Mutating a nanobody against a Veillonella Holliday junction resolvase

The target is the Holliday junction resolvase from Veillonella: MIKIKLDLEYPSLNEYIQAERSNRYKGAKLKKDYTEATQLMVARYRGAVKSKADIHFEWHTSRRVDPDNLDFARKFILDGLVRAGVLIDDNQAYIGRLSSEVVKDKQGYVIVMIKEQGYDVK

The starting nanobody, numbered sequentially along its chain: QVQLVESGGGLVQPGGSLRLSCAASGFTFGDYGMNWYRQVPGQGLEWVTSILSSGITGYADSVKGRFTVSRDNPKSTVSLQMNSLKPEDTGVYYCMALSVDTPGEEHWGQGTQVTVSS

Backbone model:
């Protein structure tokens, strides 16, 4: 199991929509920036996940946001993981269960837990 | 020819400061995100900080509040200001460039030694 702490407060769906409606270049920039940030922070894990994996997101935030608004940001993280070569791809062949939880915290960060689906050795 | 050259390492007492520099050449600097990693004896590579092509920064918890990363795109340089240094900050510090446009393209410097000791 790989546990990655991303010391970054990711945008909510509402923040992304607001940026996109303000100027379509701002929406694209926001996506690019958060994907790049993720890619940079996880670069050391290149090649670590070679098969289908379950991924759990533990969102730490002081924000009052609906869980599904935070789950939007999973796209930036998955894209970053693929671009960094941590995941081979983010399709059904390589992504199993996706799950999330929100933890109230003064600091904004996310813990990403990746566990390859494999045989349990008894 | 892509090249990253770190400088500014040295010996410093606990509580002291150092400023590392990374000079880049051979690519369009503004199209790359930049990392600082460190090789701590016995611990492998540790992510220290990132600065995006846009200038957004991120820090590992172990250095947050003590280290500041910055970039100067016209000069193609990244700097790491390290304050309140501790013995556990000892290691070889590497600058790394990651292409925003070409997934998997990365370039590493040769490293600069930082030693925090009395």
């Amino acid at each position: 199991m790989i546990k990655i702490k991303l010391d970054l407060e990711y945008p909510s769906l509402n923040e992304y929509i607001q940026a996109e409606r303000s100027n379509r270049y701002k929406g694209a920039k926001l996506k690019k920036d958060y994907t790049e940030a993720t890619q940079l922070m996880v670069a050391r894990y290149r090649g670590a996940v070679k098969s289908k994996a379950d991924i759990h997101f533990e969102w730490h935030t002081s924000r009052r946001v609906d869980p599904d608004n935070l789950d939007f940001a999973r796209k930036f993280i998955l894209d970053g993981l693929v671009r960094a070569g941590v995941l081979i791809d983010d399709n059904q062949a390589y992504i199993g269960r996706l799950s999330s939880e929100v933890v109230k915290d003064k600091q904004g960060y996310v813990i990403v837990m990746i566990k390859e689906q494999g045989y349990d050795v008894k | 020819q892509v090249q990253l050259v770190e400088s500014g390492g040295g010996l410093v007492q606990p509580g002291g400061s150092l400023r590392l520099s990374c000079a880049a050449s051979g690519f369009t600097f503004g199209d790359y995100g930049m990392n600082w990693y460190r090789q701590v004896p016995g611990q492998g590579l540790e992510w220290v900080t990132s600065i995006l092509s846009s200038g957004i920064t991120g820090y590992a918890d172990s250095v947050k509040g003590r280290f500041t990363v910055s970039r100067d795109n016209p000069k193609s340089t990244v700097s790491l200001q390290m304050n309140s240094l501790k013995p556990e900050d000892t290691g070889v510090y590497y600058c790394m460039a990651l292409s925003v446009d070409t997934p998997g393209e990365e370039h590493w410097g040769q490293g600069t030694q930082v030693t925090v000791s009395s």

All structures and outcomes here are computed, and no statement about binding has been checked by experiment.

The first round makes S54P in the nanobody's CDR2, where Ser54 hydrogen-bonds to Asp33 on a target helix. The variant ranks far lower, and no reliable complex emerges. Proline removes the hydroxyl and restricts the backbone, either of which could unsettle this turn.

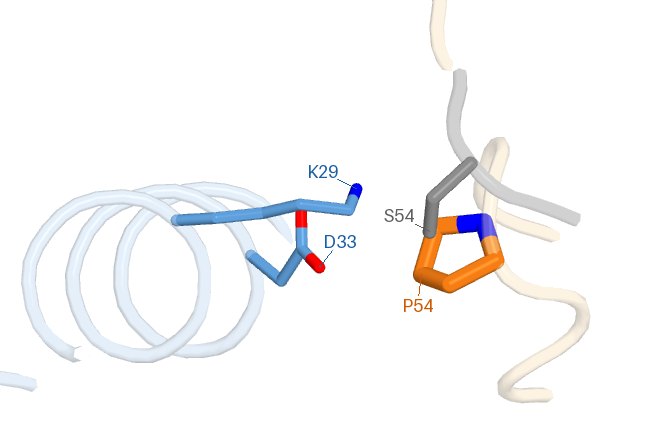
S54P beside target Lys29 and Asp33, with the old side chain gray, the new one orange and target residues blue. In every panel, a dashed line is a polar contact in that particular model; the text goes by what most predictions agree on, which may be fewer bonds.

Next comes S53Y. Ser53 holds target Glu36 through both its side chain and its backbone. Predicted affinity falls, and the nanobody's placement becomes uncertain. Tyrosine keeps a hydroxyl, but probably carries it too far out to reach the same carboxylate.

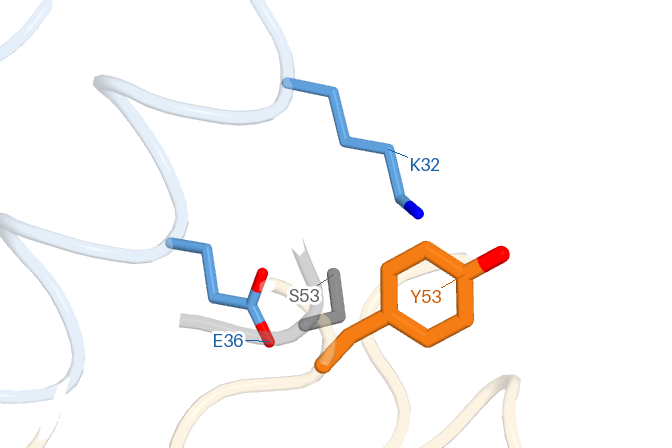
S53Y with target Lys32 and Glu36.

S54W/P103D replaces the serine bonded to target Asp33 and a CDR3 proline that rests on target Arg83. The pair scores far below the parent sequence, still the starting nanobody, and gives no trustworthy pose. The indole may crowd the helix or CDR3 may miss its proline; the two effects cannot be separated.

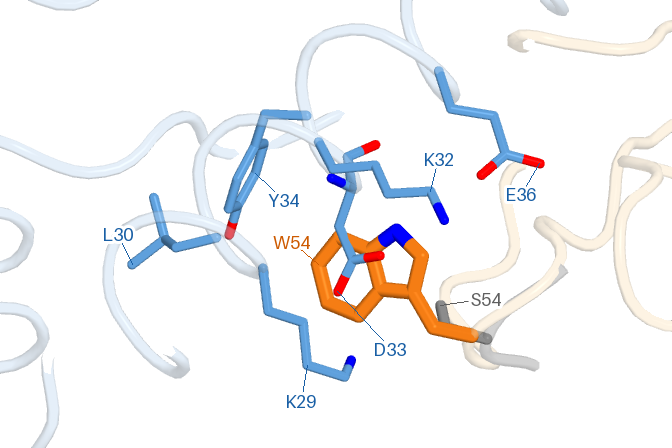
S54W, overlaid on the parent's pose, near target Lys29, Lys32, Asp33 and Glu36.

I51L/E106P changes Ile51 in CDR2, which only grazes target Leu40, and Glu106 in CDR3, which forms a salt bridge with target Arg46. This variant ranks far higher and becomes the parent sequence. Leu51 stays peripheral, Pro106 only brushes Arg46, and the nanobody's Pro103 leaves Arg83. Framework Leu45, however, now packs against target Arg44 and makes a backbone hydrogen bond to it. Proline may reshape the base of CDR3 and let the framework settle closer, although neither mutation is tested alone.

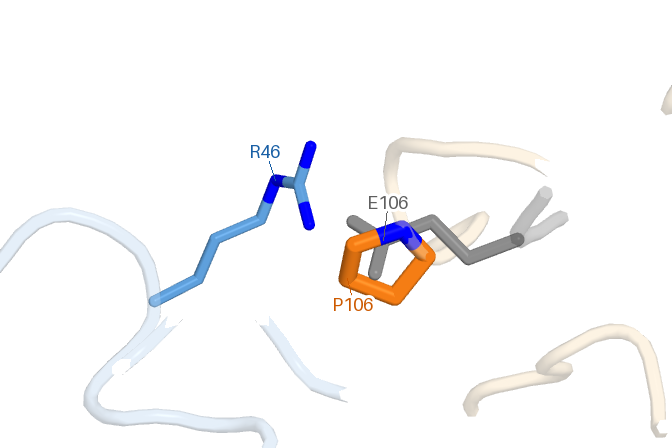
E106P with target Arg46.

L52N/S54D makes CDR2 more polar. Leu52 lies across target Asp33, Glu36, Ala37 and Leu40, while Ser54 now makes only glancing contact with Lys29 and Asp33. The combination is predicted to impair binding severely. Asn52 trades broad packing for a hydrogen bond to the Asp33 backbone, and Asp54 pairs with Lys29 but sits against the like charge of Asp33. The nanobody's Ser53 also loses its backbone bond to Glu36. Lost packing and repulsion plausibly outweigh the new polar contacts.

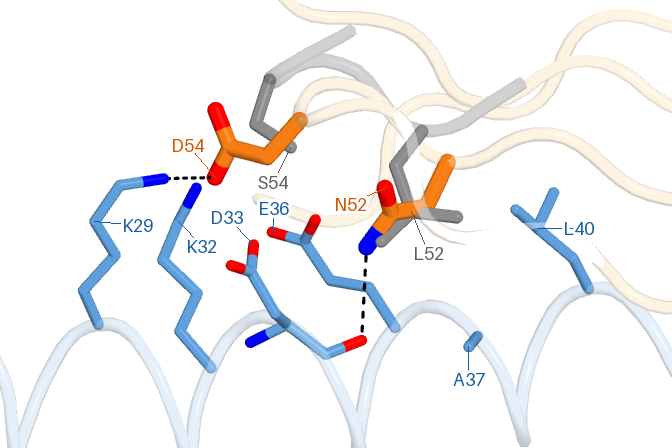
L52N/S54D along the target helix bearing Lys29, Asp33, Glu36, Ala37 and Leu40.

In L51P/G104N, the residues replaced are the peripheral Leu51 and CDR3's Gly104, whose backbone hydrogen-bonds to target Arg46. The result ranks lower. Pro51 has no persistent contact, and Asn104 merely skims Arg46. CDR2 finds new packing through Ser54 and Ile56, but Leu52 slips off target Asp33 and Glu36, and Ser53 loses its backbone bond. Proline may distort CDR2, though the lost Arg46 bond could also contribute.

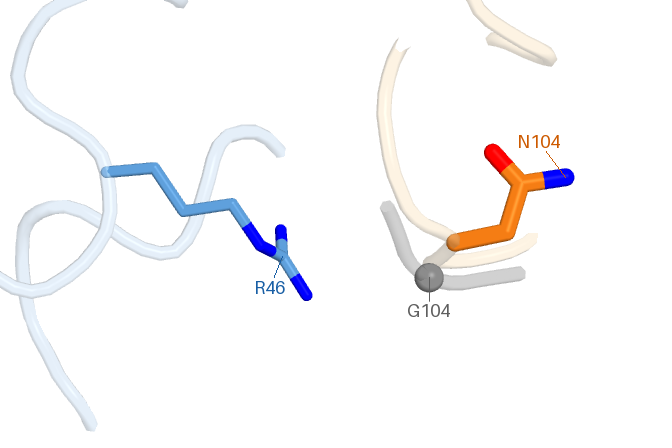
G104N with target Arg46.

The following round tries N35I/I56W. Asn35 in CDR1 packs on target Leu40 and hydrogen-bonds to its backbone, while Ile56 in CDR2 touches Asp33. Predicted affinity is about unchanged, and the parent sequence stays. Ile35 keeps the packing without the bond, and Trp56 spreads over target Leu8, Asp33, Tyr34 and Ala37. The nanobody's Tyr37 and Ser50 lose contacts with Leu40, so gains and losses may simply cancel.

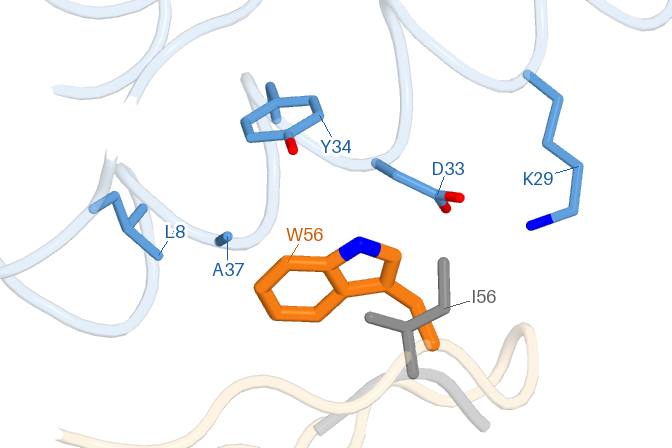
I56W among target Leu8, Lys29, Asp33, Tyr34 and Ala37.

G104W puts a large ring on the glycine whose backbone binds target Arg46. It scores far below the parent sequence. The backbone bond survives, and the nanobody's Pro103 returns to target Arg83, while framework Tyr37 loses its bond to the backbone of target Met41. These modest shifts hardly explain so large a drop; the loop may depend on a conformation that glycine adopts most easily.

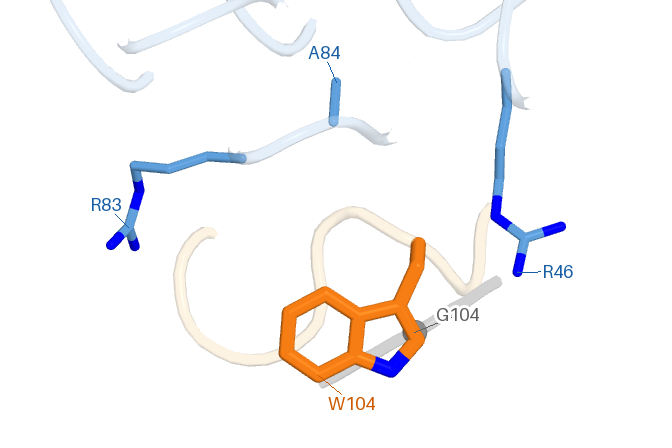
G104W with target Arg46, Arg83 and Ala84.

With G33Y, the mutation falls on a CDR1 glycine just within reach of target Glu36 and Leu40. It is predicted to be very harmful, and the model finds no convincing arrangement. There is probably no room for a ring so close to the helix.

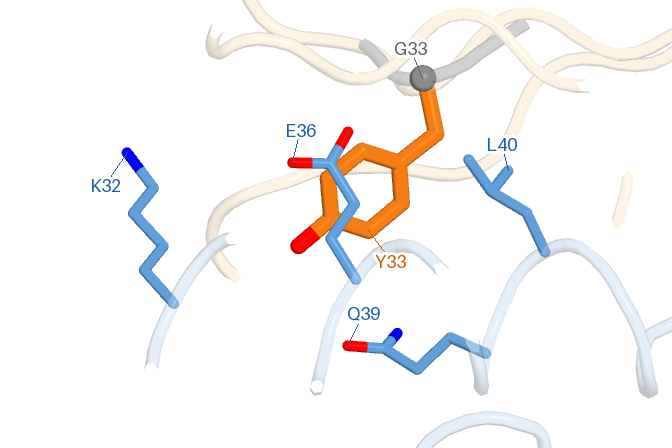
G33Y, overlaid on the parent's pose, with target Lys32, Glu36, Gln39 and Leu40.

L98V shortens a CDR3 leucine that packs against target Gln39 and Leu40. Predicted affinity rises, and the mutation is carried forward. Val98 keeps Leu40 but releases Gln39, and the nanobody's Tyr37 gives up a bond to the Leu40 backbone. The contacts alone do not account for the gain. A compact, β-branched residue may fit more comfortably or steady the start of the loop.

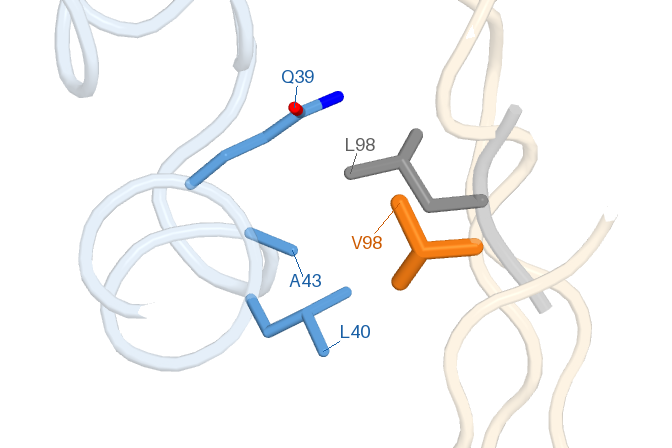
L98V with target Gln39, Leu40 and Ala43.

N35F returns to the asparagine that both packs on target Leu40 and binds its backbone. The variant ranks far lower, with no dependable pose. Isoleucine also lacks the hydrogen bond and was tolerated alongside I56W, so the bulk of the ring is the likelier problem.

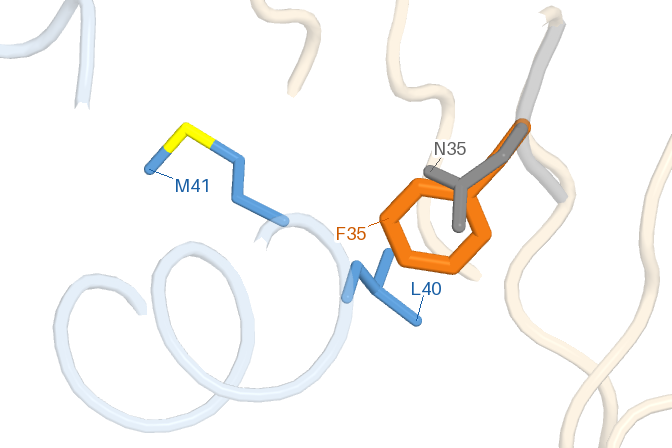
N35F, overlaid on the parent's pose, with target Leu40 and Met41.

G104W is tried again, now with Val98 present and Gly104 only lightly touching target Arg46. Once more it scores far below the parent sequence, this time without a credible complex. That suggests the glycine matters for loop shape or clearance, beyond any bond it makes.

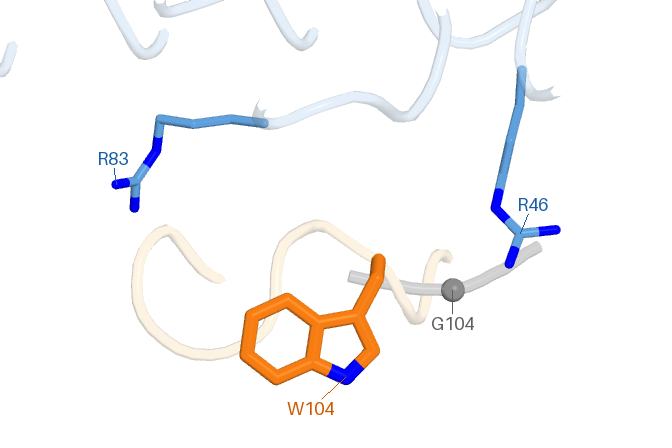
G104W with target Arg46 and Arg83.

M96P alters the base of CDR3, where Met96 packs against target Ala43 and Arg44. The mutation is predicted to impair binding. Pro96 makes no lasting contact, although the nanobody's Tyr37 and Val98 pick up contacts with Leu40 and Gln39, respectively. Proline probably lacks methionine's reach and may also disturb the strand leading into the loop.

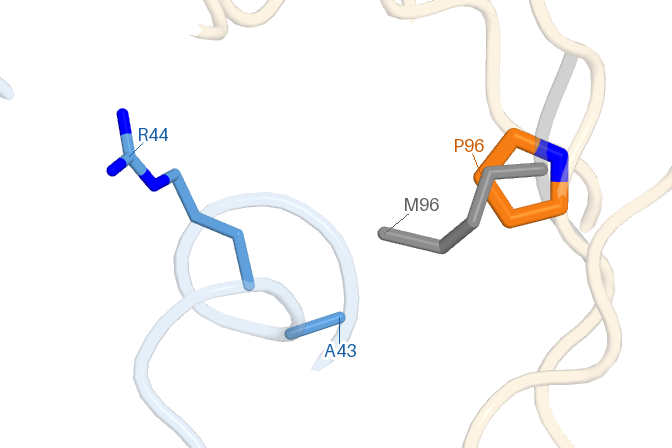
M96P with target Ala43 and Arg44.

L51N/L52V replaces both CDR2 leucines, the first at the fringe of target Leu40 and the second spanning the helix from Asp33 to Leu40. Predicted affinity falls. Asn51 remains marginal, and Val52 reaches only Glu36 and Ala37. The nanobody's Ser53 loses both bonds to Glu36, despite new contacts from Ser54 and Ile56. Either the shorter residue at 52 or the polar one at 51 could have shifted the loop.

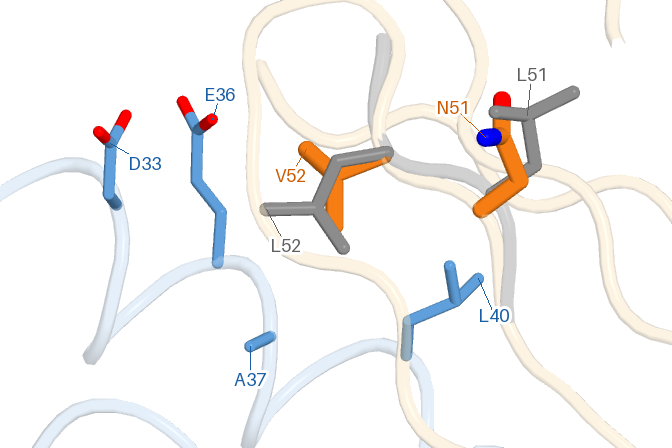
L51N/L52V with target Asp33, Glu36, Ala37 and Leu40.

S99N changes a CDR3 serine that scarcely meets target Gln39. It is predicted to be harmless but brings no gain, and is not kept. Asn99 is just as remote, consistent with a side chain that contributes little to the interface.

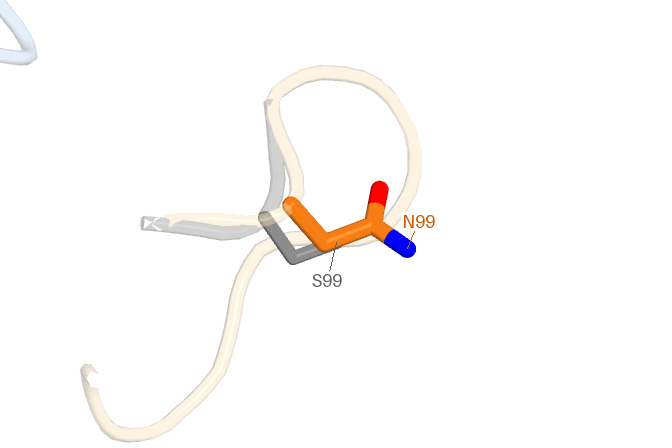
S99N, with no target residue near enough to draw.

L51F/Y59N involves two CDR2 residues with only slight contact, Leu51 with target Leu40 and Tyr59 with target Asp7. The pair ranks level with the parent sequence, which is retained. Both new residues remain peripheral. A few contacts appear elsewhere, including a bond from Ser54 to target Asp33, but apparently add little.

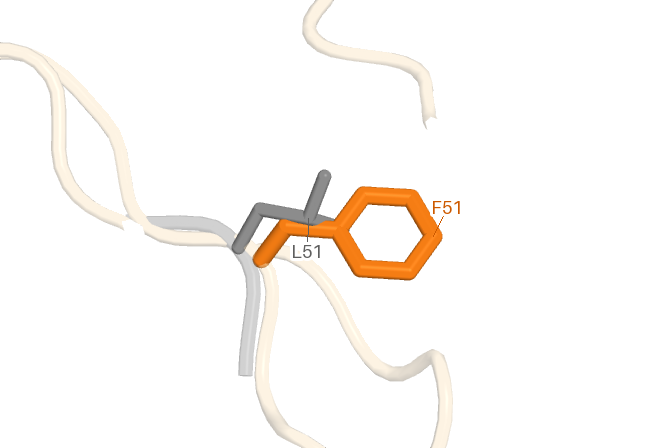
L51F, with no target residue close enough to show.

L52I swaps the leucine covering target Asp33, Glu36, Ala37 and Leu40 for its isomer. The variant scores below the parent sequence. Ile52 touches the same residues, and the nanobody's Ser54 gains a bond to Asp33, so the contacts offer no explanation. Leucine's branching, one carbon farther from the backbone, may match the helix surface better.

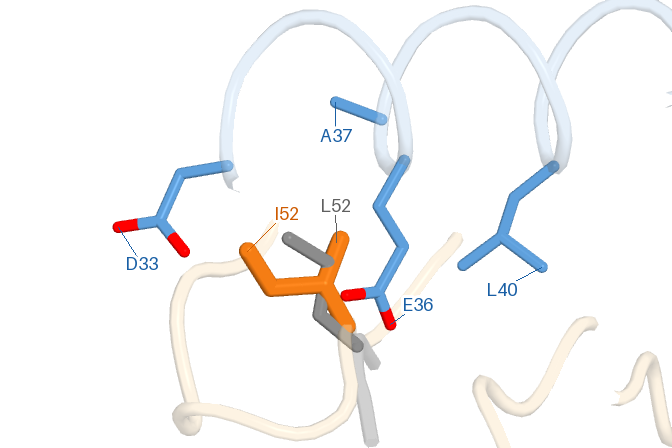
L52I with target Asp33, Glu36, Ala37 and Leu40.

S53T adds a methyl group to the serine that binds target Glu36 through side chain and backbone. It is predicted to be helpful and joins the parent sequence. Thr53 preserves both bonds and also packs against Glu36, while Asp101 in CDR3 gains a salt bridge with target Arg83. Unlike tyrosine, threonine adds surface while leaving the hydroxyl in place, which is the likely benefit.

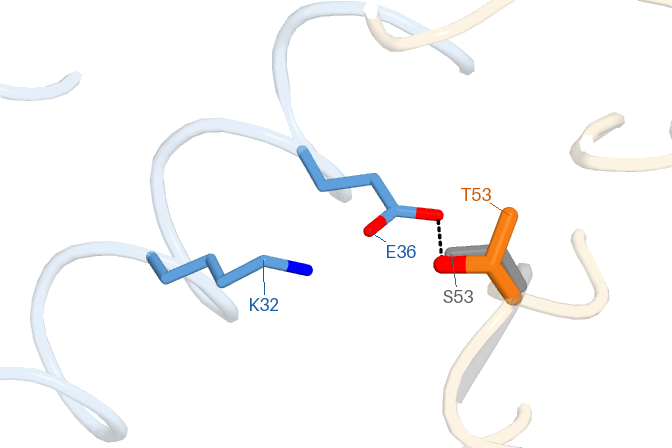
S53T with target Lys32 and Glu36.

L51G/V100G strips away two side chains. Leu51 sits at the edge of target Leu40, while Val100 in CDR3 packs on Glu36 and makes backbone bonds to Gln39 and Arg83. The variant ranks lower. Gly51 stays marginal, and Gly100 keeps only the Arg83 bond. The nanobody's Asp101 loses its salt bridge, Met96 leaves target Arg44 and Val98 leaves Ala43. Framework Asp61 gains a salt bridge with target Lys5, but the glycines probably loosen the loops too much for it to compensate.

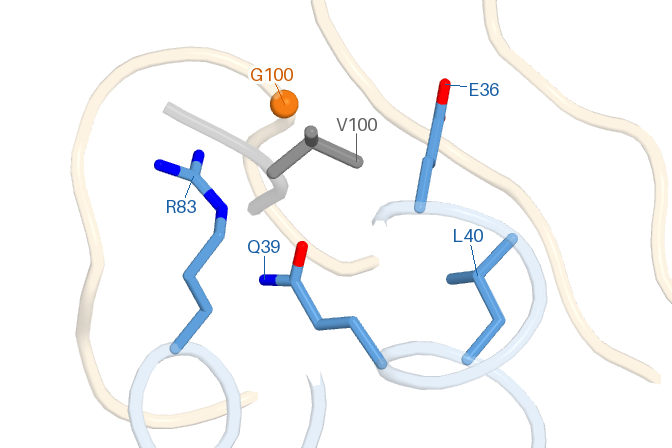
V100G with target Glu36, Gln39, Leu40 and Arg83.

The best design overall carries I51L/S53T/L98V/E106P and ranks far above the start, with a confidently predicted interface: QVQLVESGGGLVQPGGSLRLSCAASGFTFGDYGMNWYRQVPGQGLEWVTSLLTSGITGYADSVKGRFTVSRDNPKSTVSLQMNSLKPEDTGVYYCMAVSVDTPGEPHWGQGTQVTVSS

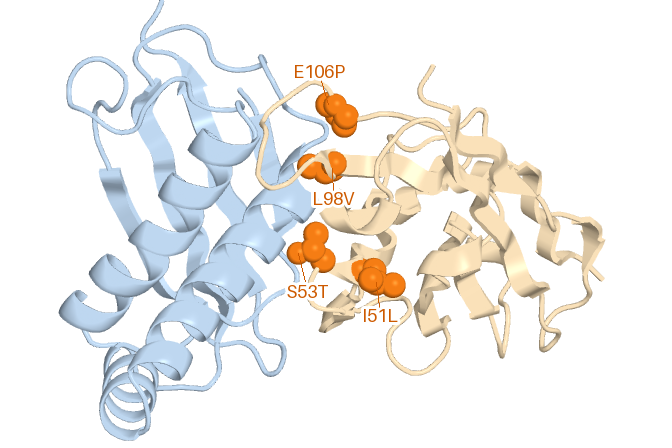
The whole final complex, with the target pale blue, the nanobody pale orange and side chains that differ from the start as orange spheres.

The predictions favor a nanobody that fits closely along the target helix from Asp33 to Ala43. Target Leu40 is the hub, surrounded by the nanobody's Asn35, Ser50, Leu52 and Val98. Position 52 does best with leucine, 53 with a small hydroxyl residue for target Glu36, preferably threonine, and 98 with compact valine. Beyond the helix, target Arg44 is covered by Tyr37, Leu45, Met96 and Trp108, so the framework carries part of the interface and position 96 appears to need reach. In CDR3, Val100 and Asp101 engage target Arg83, while Gly104 and Pro106 meet Arg46, where the original salt bridge is dispensable, at least alongside I51L.

The same predictions argue against aromatic rings at nanobody positions 33, 35, 53 and 104, and against proline at 54 or 96. Paired mutations also suggest caution with an acid beside target Asp33 and with proline, asparagine or glycine at 51. Positions 56, 59 and 99 seem more forgiving. Extra contacts alone do not reliably raise predicted affinity; this target seems to favor small changes in shape that preserve the packing on Leu40 and the hydrogen bonds to Glu36.